# Nanobody edits against a Burkholderiaceae lytic transglycosylase

Target, the catalytic lytic transglycosylase from Burkholderiaceae: MHACAVGLAIACAASAATPAQANCFDDAAAYQHVNPLILRAIAWQESRNQPGATHANANGSTDYGVMQINSIHLRTLSRYGITRDELMTPCKNIYIAAWQLRRQIVRYGNTWAAVGAYHSATPALRDRYARQIAAILRGWNVLPERRDSGAGIERVSDSRDAQR

Starting nanobody binder, numbered sequentially like the target: QVQLQESGGGLVQPGGSLRLSCAASGRTSSTDFMSWFRQAPGKEREFVATAMGGSGSAFYADSVQGRFTVSRDNAKNTVYLQMNSLKPEDTAVYYCAIPRFPYDDEPTEYWGQGTQVTVSS

Predicted structure:
């Protein structure tokens, strides 16, 4: 999470999704039945849309790519052909992240808790992350005004702004 | 309980083509990615291809890149493996699988029974 914010943030600050990368959010979201705007907000939160982003964590793991997929998953993922180099490919990174978000939705329902769980299962960290994602969406004017303290329990909207 | 059924295997000459299918049934998620593996006689099972994403996001073993294409029909919960320019080295039993990861509540990897592909003159 910190790689873009720490170094020469100029590259991160100039970031916008490329047209090919933008199409992958919609495609991955449609395939996984998740909200493509949430995926875009996660990409912004995690890397400022930087497909080449890496972040070394204190525990020795590394987060890779636009969605910051943690290296702890590589042993399992590589069995299915999903290696470190594949994670640095923006569209494949986004597809893996959408799949990981879908798995949280299976666990938590279509709720803000699922969105927060993309980042952490620890309730305080989970709910804080969900609020960060919601704030990004509000800043993009694609969510209604903020609802206090409901981030972990409230249903994510299935409105026309959300892809199913 | 998920069940996977492969089909489409057979005998083919070198340079030929085959299309394998794997249909998933039971308690499946249409959003899980599906993979193909193969096992030749006397060898360990090896990865072939993974289908993920709707627009043909796919991952391939180096040995099949450019010759094999994996695709998925979510409505039928079926994955396909189109195998072109087949070589004798592609001779194996082909298996499909649905992966599981350590943080799954039910971490069971599902496998089909396999379908034989034989590439021989």
């Amino acid at each position: 999470m910190h790689a873009c914010a720490v170094g020469l943030a100029i590259a991160c600050a100039a970031s916008a999704a490329t047209p090919a990368q933008a199409n992958c959010f919609d495609d991955a979201a449609a395939y996984q039945h998740v909200n493509p705007l949430i995926l875009r907000a996660i990409a912004w939160q995690e890397s400022r849309n930087q497909p080449g982003a890496t972040h070394a964590n204190a525990n020795g793991s590394t987060d890779y790519g636009v969605m910051q997929i943690n290296s702890i998953h590589l042993r399992t993922l590589s069995r299915y052909g999903i290696t470190r180099d594949e994670l640095m490919t923006p569209c494949k990174n986004i597809y893996i992240a959408a799949w990981q978000l879908r798995r949280q939705i299976v666990r938590y329902g279509n709720t803000w808790a699922a969105v927060g769980a993309y980042h952490s299962a620890t309730p305080a960290l989970r709910d804080r992350y969900a609020r960060q994602i919601a704030a990004i969406l509000r800043g993009w004017n694609v969510l209604p005004e903020r609802r206090d303290s409901g981030a972990g329990i409230e249903r994510v909207s299935d409105s026309r702004d959300a892809q199913r | 309980q998920v069940q996977l059924q492969e089909s489409g295997g057979g005998l083919v000459q070198p340079g030929g083509s085959l299309r394998l299918s794997c249909a998933a049934s039971g308690r499946t998620s249409s959003t899980d990615f599906m993979s193909w593996f193969r096992q030749a006689p006397g060898k360990e099972r090896e990865f072939v291809a993974t289908a993920m994403g709707g627009s043909g996001s796919a991952f391939y073993a180096d040995s099949v890149q450019g010759r094999f294409t994996v695709s998925r029909d979510n409505a039928k919960n079926t994955v396909y493996l189109q195998m072109n320019s087949l070589k004798p080295e592609d001779t194996a039993v082909y298996y499909c699988a649905i992966p599981r990861f350590p943080y799954d509540d039910e971490p069971t990897e599902y496998w089909g029974q396999g379908t034989q592909v034989t590439v021989s003159s």

Every structure and every change in binding described here is computed, not measured.

## CDR1 and target Y80

The first mutant carries S35D, at a CDR1 serine that rests against target Y80. In simulations of the complex, it is predicted to bind far less favorably than the starting design, which serves as the reference. No reliable pose emerges. A carboxylate is costly to strip of water, and the space beside the tyrosine ring probably offers it neither room nor a compensating charge.

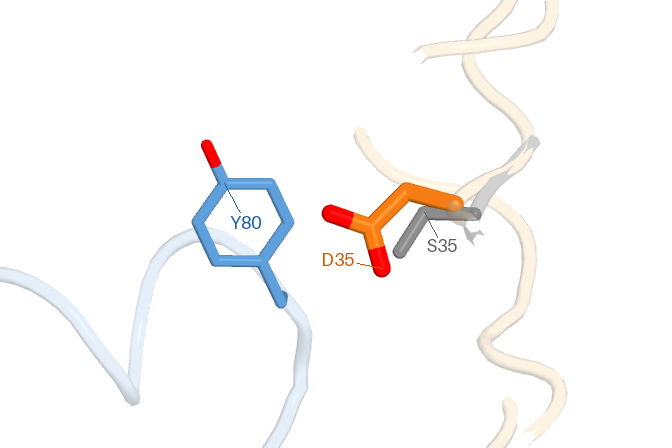
Binder edit S35D beside target Y80, with the old side chain in gray, the new one in orange and target residues in blue. Only one of the repeated predictions is pictured each time, with dashes for its possible hydrogen bonds; some don't hold up in repeat predictions, and the text doesn't count them.

F33Y adds a hydroxyl to a CDR1 ring that lies among target Y80, I82 and W99. Swapping it in is predicted to leave a much weaker binder. The mutant has no dependable pose from which to read contacts, but the ring's surroundings suggest a close-fitting, nonpolar site with little tolerance for a polar tip.

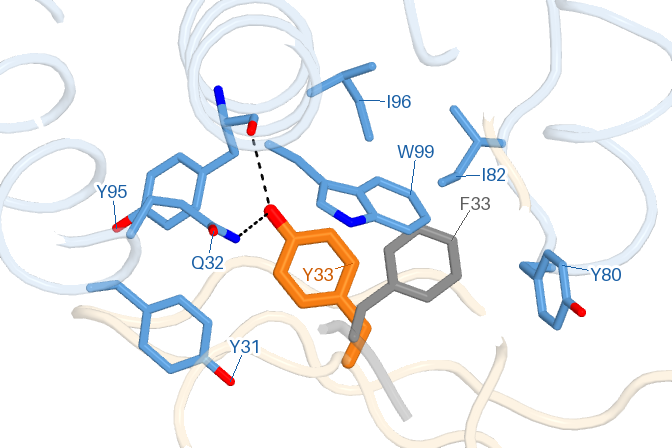
Binder edit F33Y with target Y80, I82, Y95, I96 and W99.

## CDR2 and the neighboring target surface

G54A places a methyl group on a CDR2 glycine that only grazes target Y31. The edit lowers predicted affinity sharply. Alanine grazes the same residue, so the contacts do not explain the loss. One possibility is that the loop needs a backbone conformation that glycine adopts more easily.

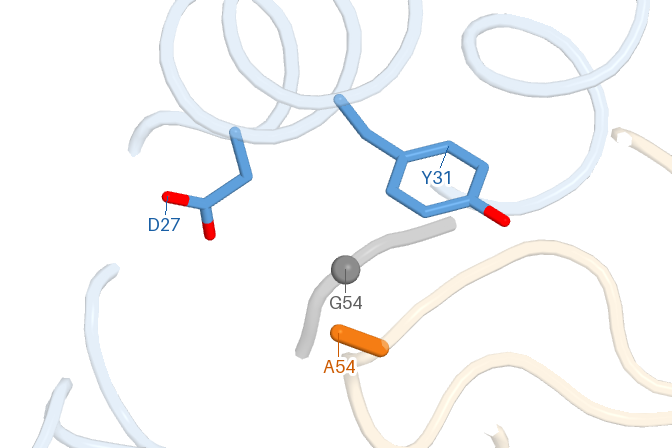
Binder edit G54A near target D27 and Y31.

G56E alters another CDR2 glycine, one with no persistent target contact. This edit is computed to favor binding, and the mutant becomes the reference. The glutamate reaches target C91, so the gain may come from extending the interface where there was no side chain before. No salt bridge appears that would credit the charge itself.

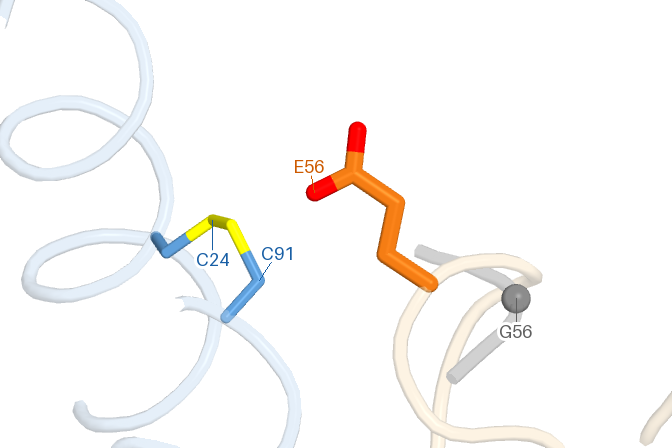
Binder edit G56E with target C24 and C91.

M52Y replaces a CDR2 methionine that packs against target Y95, I96 and W99 and makes a backbone hydrogen bond to target Y31. In the modelled complex, the mutant is predicted to bind less favorably than the reference. The tyrosine meets target K92 and Y95 but leaves I96 and W99. Binder F33 trades target Y80 for I96, binder S57 leaves target Y95, and binder A58 loses its backbone hydrogen bond to target K92. A rigid ring seems unable to follow the surface as the flexible methionine does.

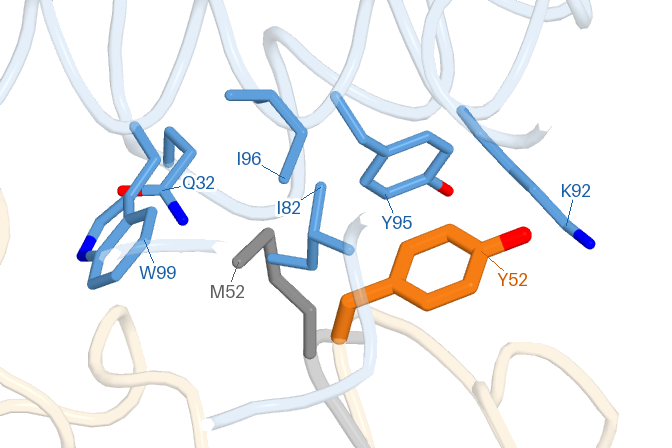
Binder edit M52Y among target K92, Y95, I96 and W99.

T50L changes a CDR2 threonine that hydrogen-bonds to the backbone of target Y80. The substitution is expected to leave a far weaker binder. Leucine packs against target I82 but cannot make that bond. The contacts of binder F33 with target Y80, binder M52 with target W99 and binder A58 with target K92 also disappear. Losing the hydroxyl while adding bulk probably unsettles the surrounding fit.

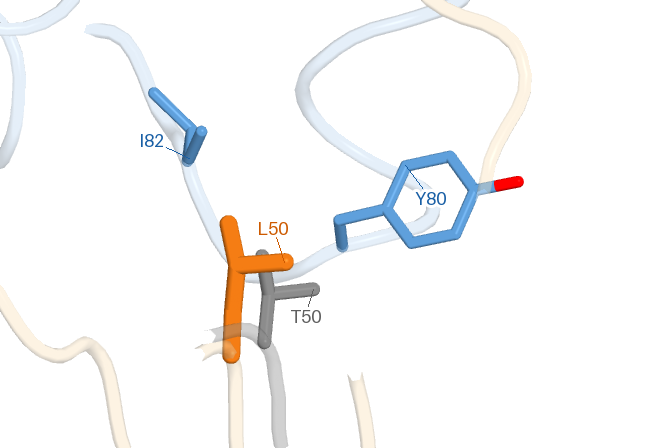
Binder edit T50L with target Y80 and I82.

## The aromatic contacts and the base of CDR3

F33H returns to the CDR1 phenylalanine, which in the current reference touches target L77, Y80, I82 and W99. Computed affinity falls steeply with this edit. As with tyrosine, the mutant finds no trustworthy pose. Both replacements are aromatic but more polar, which suggests that the site needs a nonpolar ring and that aromaticity alone is insufficient.

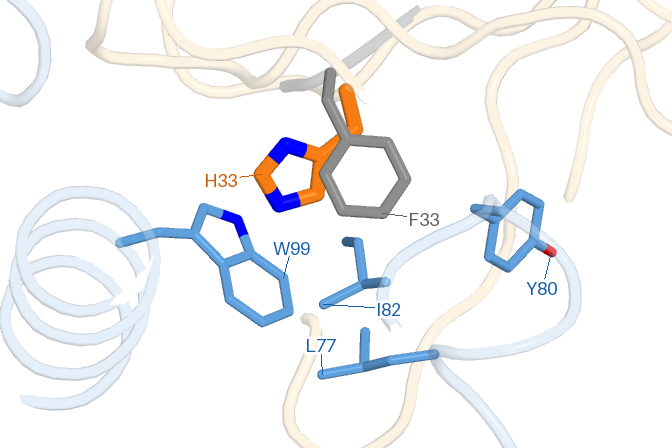
Binder edit F33H among target L77, Y80, I82 and W99.

Y103F removes the hydroxyl from a CDR3 tyrosine lying against target R107. The edit is predicted to disfavor binding. The ring now sits against target H73, I96 and Q100. Binder R72, R100 and F101 gain contacts, but binder F33 loses target Y80 and binder M52 loses target W99. The less polar ring may be drawn to a new site at the expense of more valuable packing.

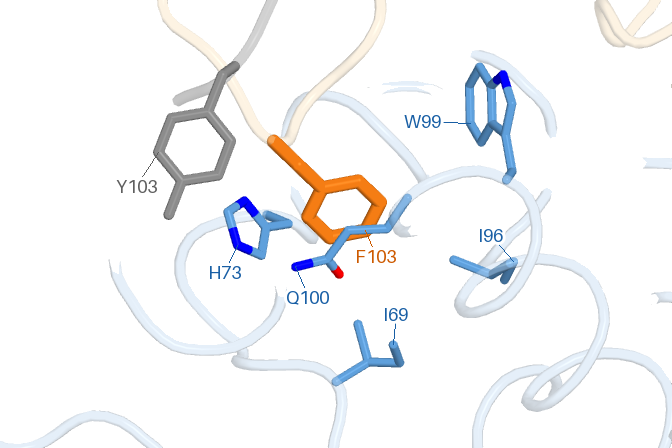
Binder edit Y103F with target H73, I96, W99 and Q100.

P99A replaces a proline at the base of CDR3 that contacts target Y80. In simulations, the mutant is predicted to bind more favorably, and it becomes the reference, carrying G56E with it. Alanine keeps the contact with target Y80, and the differences lie elsewhere. Binder S30 now packs on target Y31 and forms backbone and side-chain hydrogen bonds with target Q32, while binder T31 leaves target Q32 and binder M52 leaves target Y95. Removing the proline's constraint may let the binder settle slightly differently.

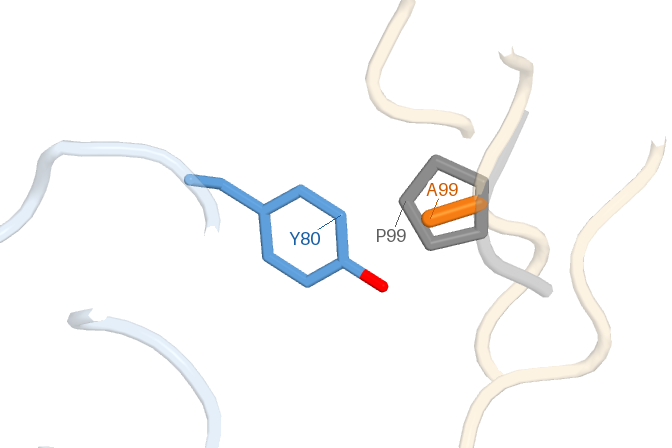
Binder edit P99A beside target Y80.

## The central patch and its charged border

The next mutant combines F59I, D104P and D105Q. Binder F59 covers target G81, I82, E86, K92 and I96, and binder D104 makes a backbone hydrogen bond to target R103. Binder D105 forms a salt bridge with that arginine and hydrogen bonds with target H73 and T76. Together the edits are predicted to give a much weaker binder. Isoleucine retains all the phenylalanine's partners except target I96, but proline only brushes target R103 and glutamine holds no lasting contact. The loss of these polar links is a plausible cause, although no edit is tested alone.

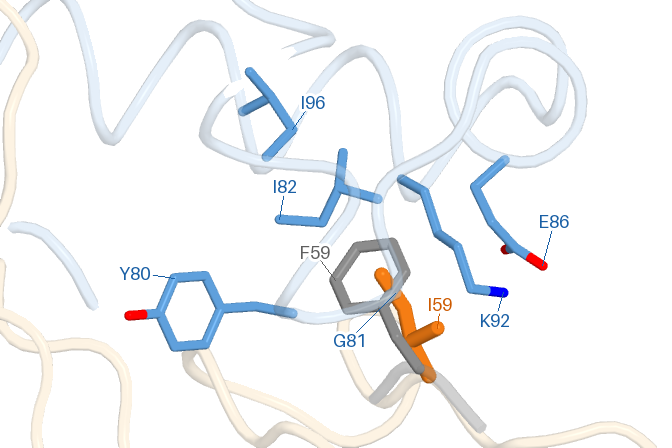
Binder edit F59I with target G81, I82, E86, K92 and I96.

S35N puts an amide on the CDR1 serine, which now only skims target Y80. It greatly lowers the computed affinity. No well-defined pose is found. Since neutral asparagine behaves like aspartate, charge alone cannot account for both results, and the position more likely lacks room for a larger polar side chain.

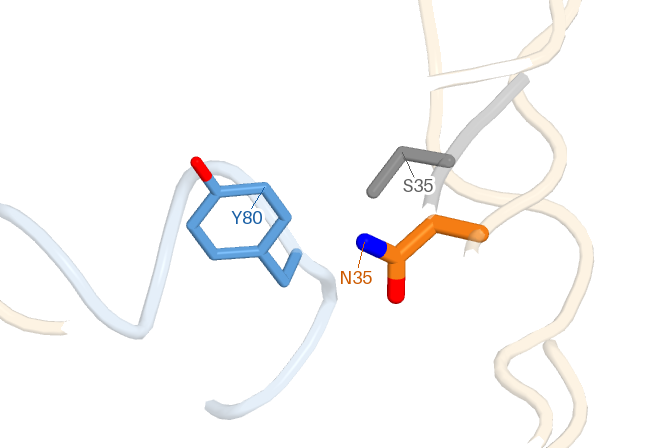
Binder edit S35N beside target Y80.

T31N, F33S and M52I change three neighbors of target W99 at once. Binder T31 makes a backbone hydrogen bond to it and packs against it and target R102 and R103. Binder F33 also touches target L77, Y80 and I82, and binder M52 touches target I96. The combination is expected to disfavor binding strongly. The complex has no credible pose. Exchanging the ring for serine presumably empties part of the hydrophobic center, but the three effects cannot be separated.

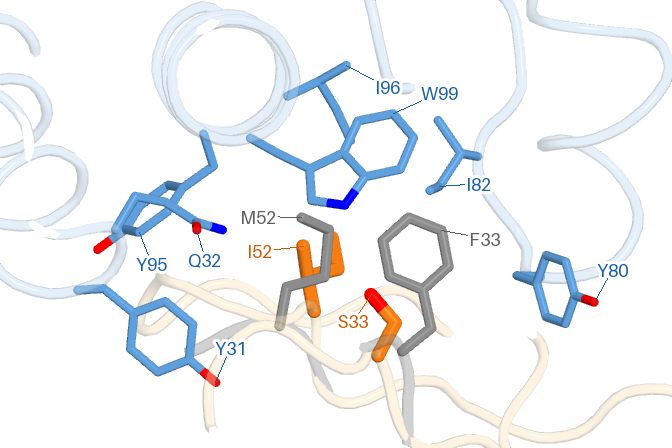
Binder edits M52I and F33S with target Y80, I82, I96 and W99.

Another mutant joins F33I, F101W and E109Y. Binder F33 and F101 share target L77, Y80 and W99, with the former also reaching target I82 and the latter target T76 and R103. Binder E109 forms a salt bridge with target R79 and a hydrogen bond with target Y80. In simulations, this mutant is predicted to bind far less favorably than the reference. The pose shifts: isoleucine keeps only target Y80 and W99, tryptophan loses target Y80 and R103, and tyrosine offers just a hydrogen bond to target R79. Binder F37 and P107 also lose contacts. Poorer shape matching and the missing salt bridge may both contribute.

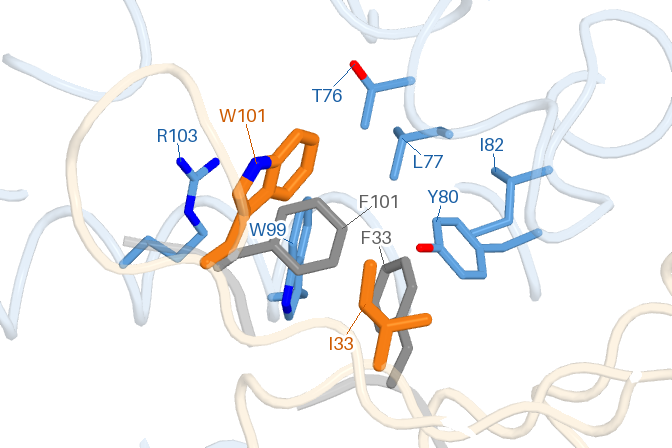
Binder edits F101W and F33I with target T76, L77, Y80, I82, W99 and R103.

M52G removes the side chain that packs against target I96 and W99. The expected result is a far weaker binder. Glycine makes only glancing contact with target Y31. Binder S30 loses its hold on target Y31 and Q32, although binder T31 returns to target Q32 and binder F101 gains target H73. Read alongside M52Y, this suggests that the site needs filling by a side chain of suitable shape.

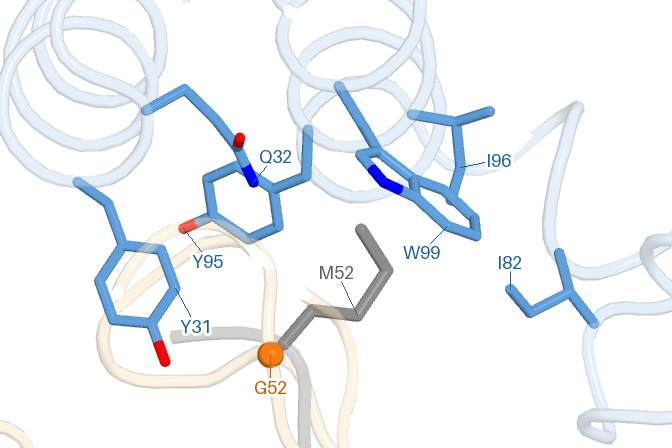
Binder edit M52G with target Y31, Q32, I96 and W99.

## The rim of the interface

T28V, S30T and S57A enter together. Binder T28 has no persistent contact, binder S30 engages target Y31 and Q32, and binder S57 rests on target Y95. The edits raise predicted affinity, and all three pass into the reference. Valine stays clear of the target, threonine preserves the serine's packing and hydrogen bonds, and alanine remains on target Y95. Binder E56 gains packing on that tyrosine, while binder P102 loses a backbone hydrogen bond to target R103. A closer fit around the tyrosine may help, but no single edit can be credited.

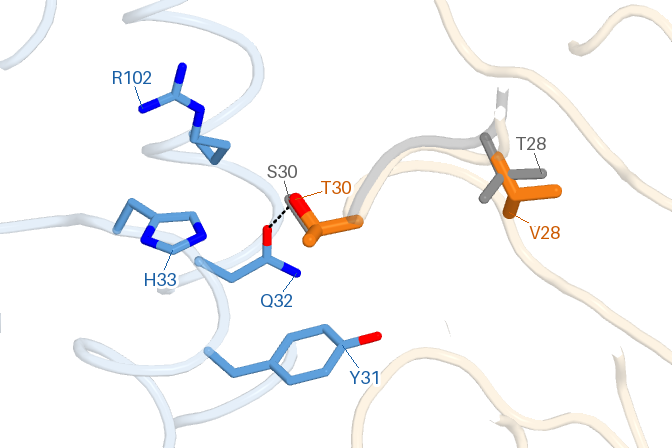
Binder edits S30T and T28V near target Y31, Q32, H33 and R102.

D104E lengthens the CDR3 aspartate whose backbone hydrogen-bonds to target R103. Its modelled influence on binding is roughly neutral, and the reference is retained. The bond persists, although binder D105 stops packing against target H73. A contact made through the backbone is probably indifferent to so conservative a change.

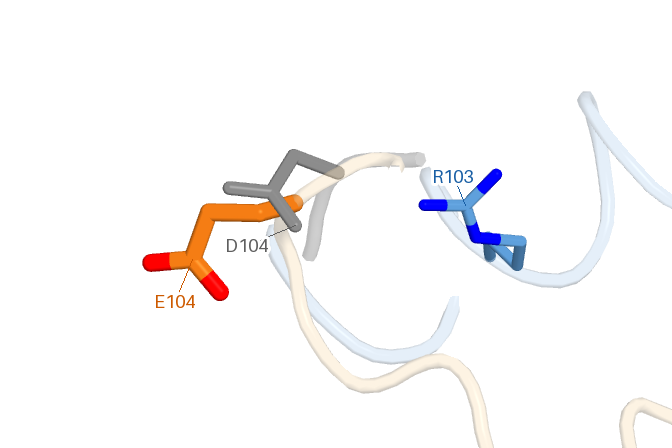
Binder edit D104E beside target R103.

## The interface as a whole

The best design carries T28V, S30T, G56E, S57A and P99A. It is predicted to bind far more favorably than the starting nanobody, with a confidently modelled interface.

Its sequence is: QVQLQESGGGLVQPGGSLRLSCAASGRVSTTDFMSWFRQAPGKEREFVATAMGGSEAAFYADSVQGRFTVSRDNAKNTVYLQMNSLKPEDTAVYYCAIARFPYDDEPTEYWGQGTQVTVSS

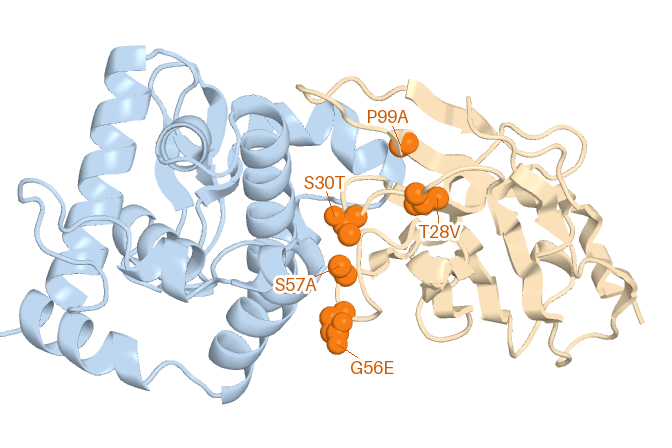
The whole final complex, with the target in pale blue, the binder in pale orange and the side chains that differ from the start as orange spheres.

The predictions favor a closely fitted hydrophobic center over target L77, Y80, I82, I96 and W99. This calls for phenylalanine at binder position 33 and methionine at 52, supported by binder F59 and F101, which are edited only in combination, and by the untested framework residues F37 and F47. Beside target Y80, the models prefer a small serine at binder position 35, the hydrogen-bonding threonine at 50 and alanine over proline at 99.

Around that center, the favored design pairs binder D105 with target R103 and binder E109 with target R79, although neither salt bridge is tested in isolation. A small hydroxyl-bearing residue at binder position 30 engages target Q32, and tyrosine is preferred to phenylalanine at 103. Binder E56 hydrogen-bonds to target Y95 and is tolerated despite the like charge of nearby target D27, while binder position 104 accepts either acidic residue.

The changes to avoid, according to the predictions, are polar rings at binder position 33, larger polar side chains at 35, leucine at 50, tyrosine or glycine at 52, and even a methyl group at 54. The computed gains come from the rim and the base of CDR3, with the central side chains left in place.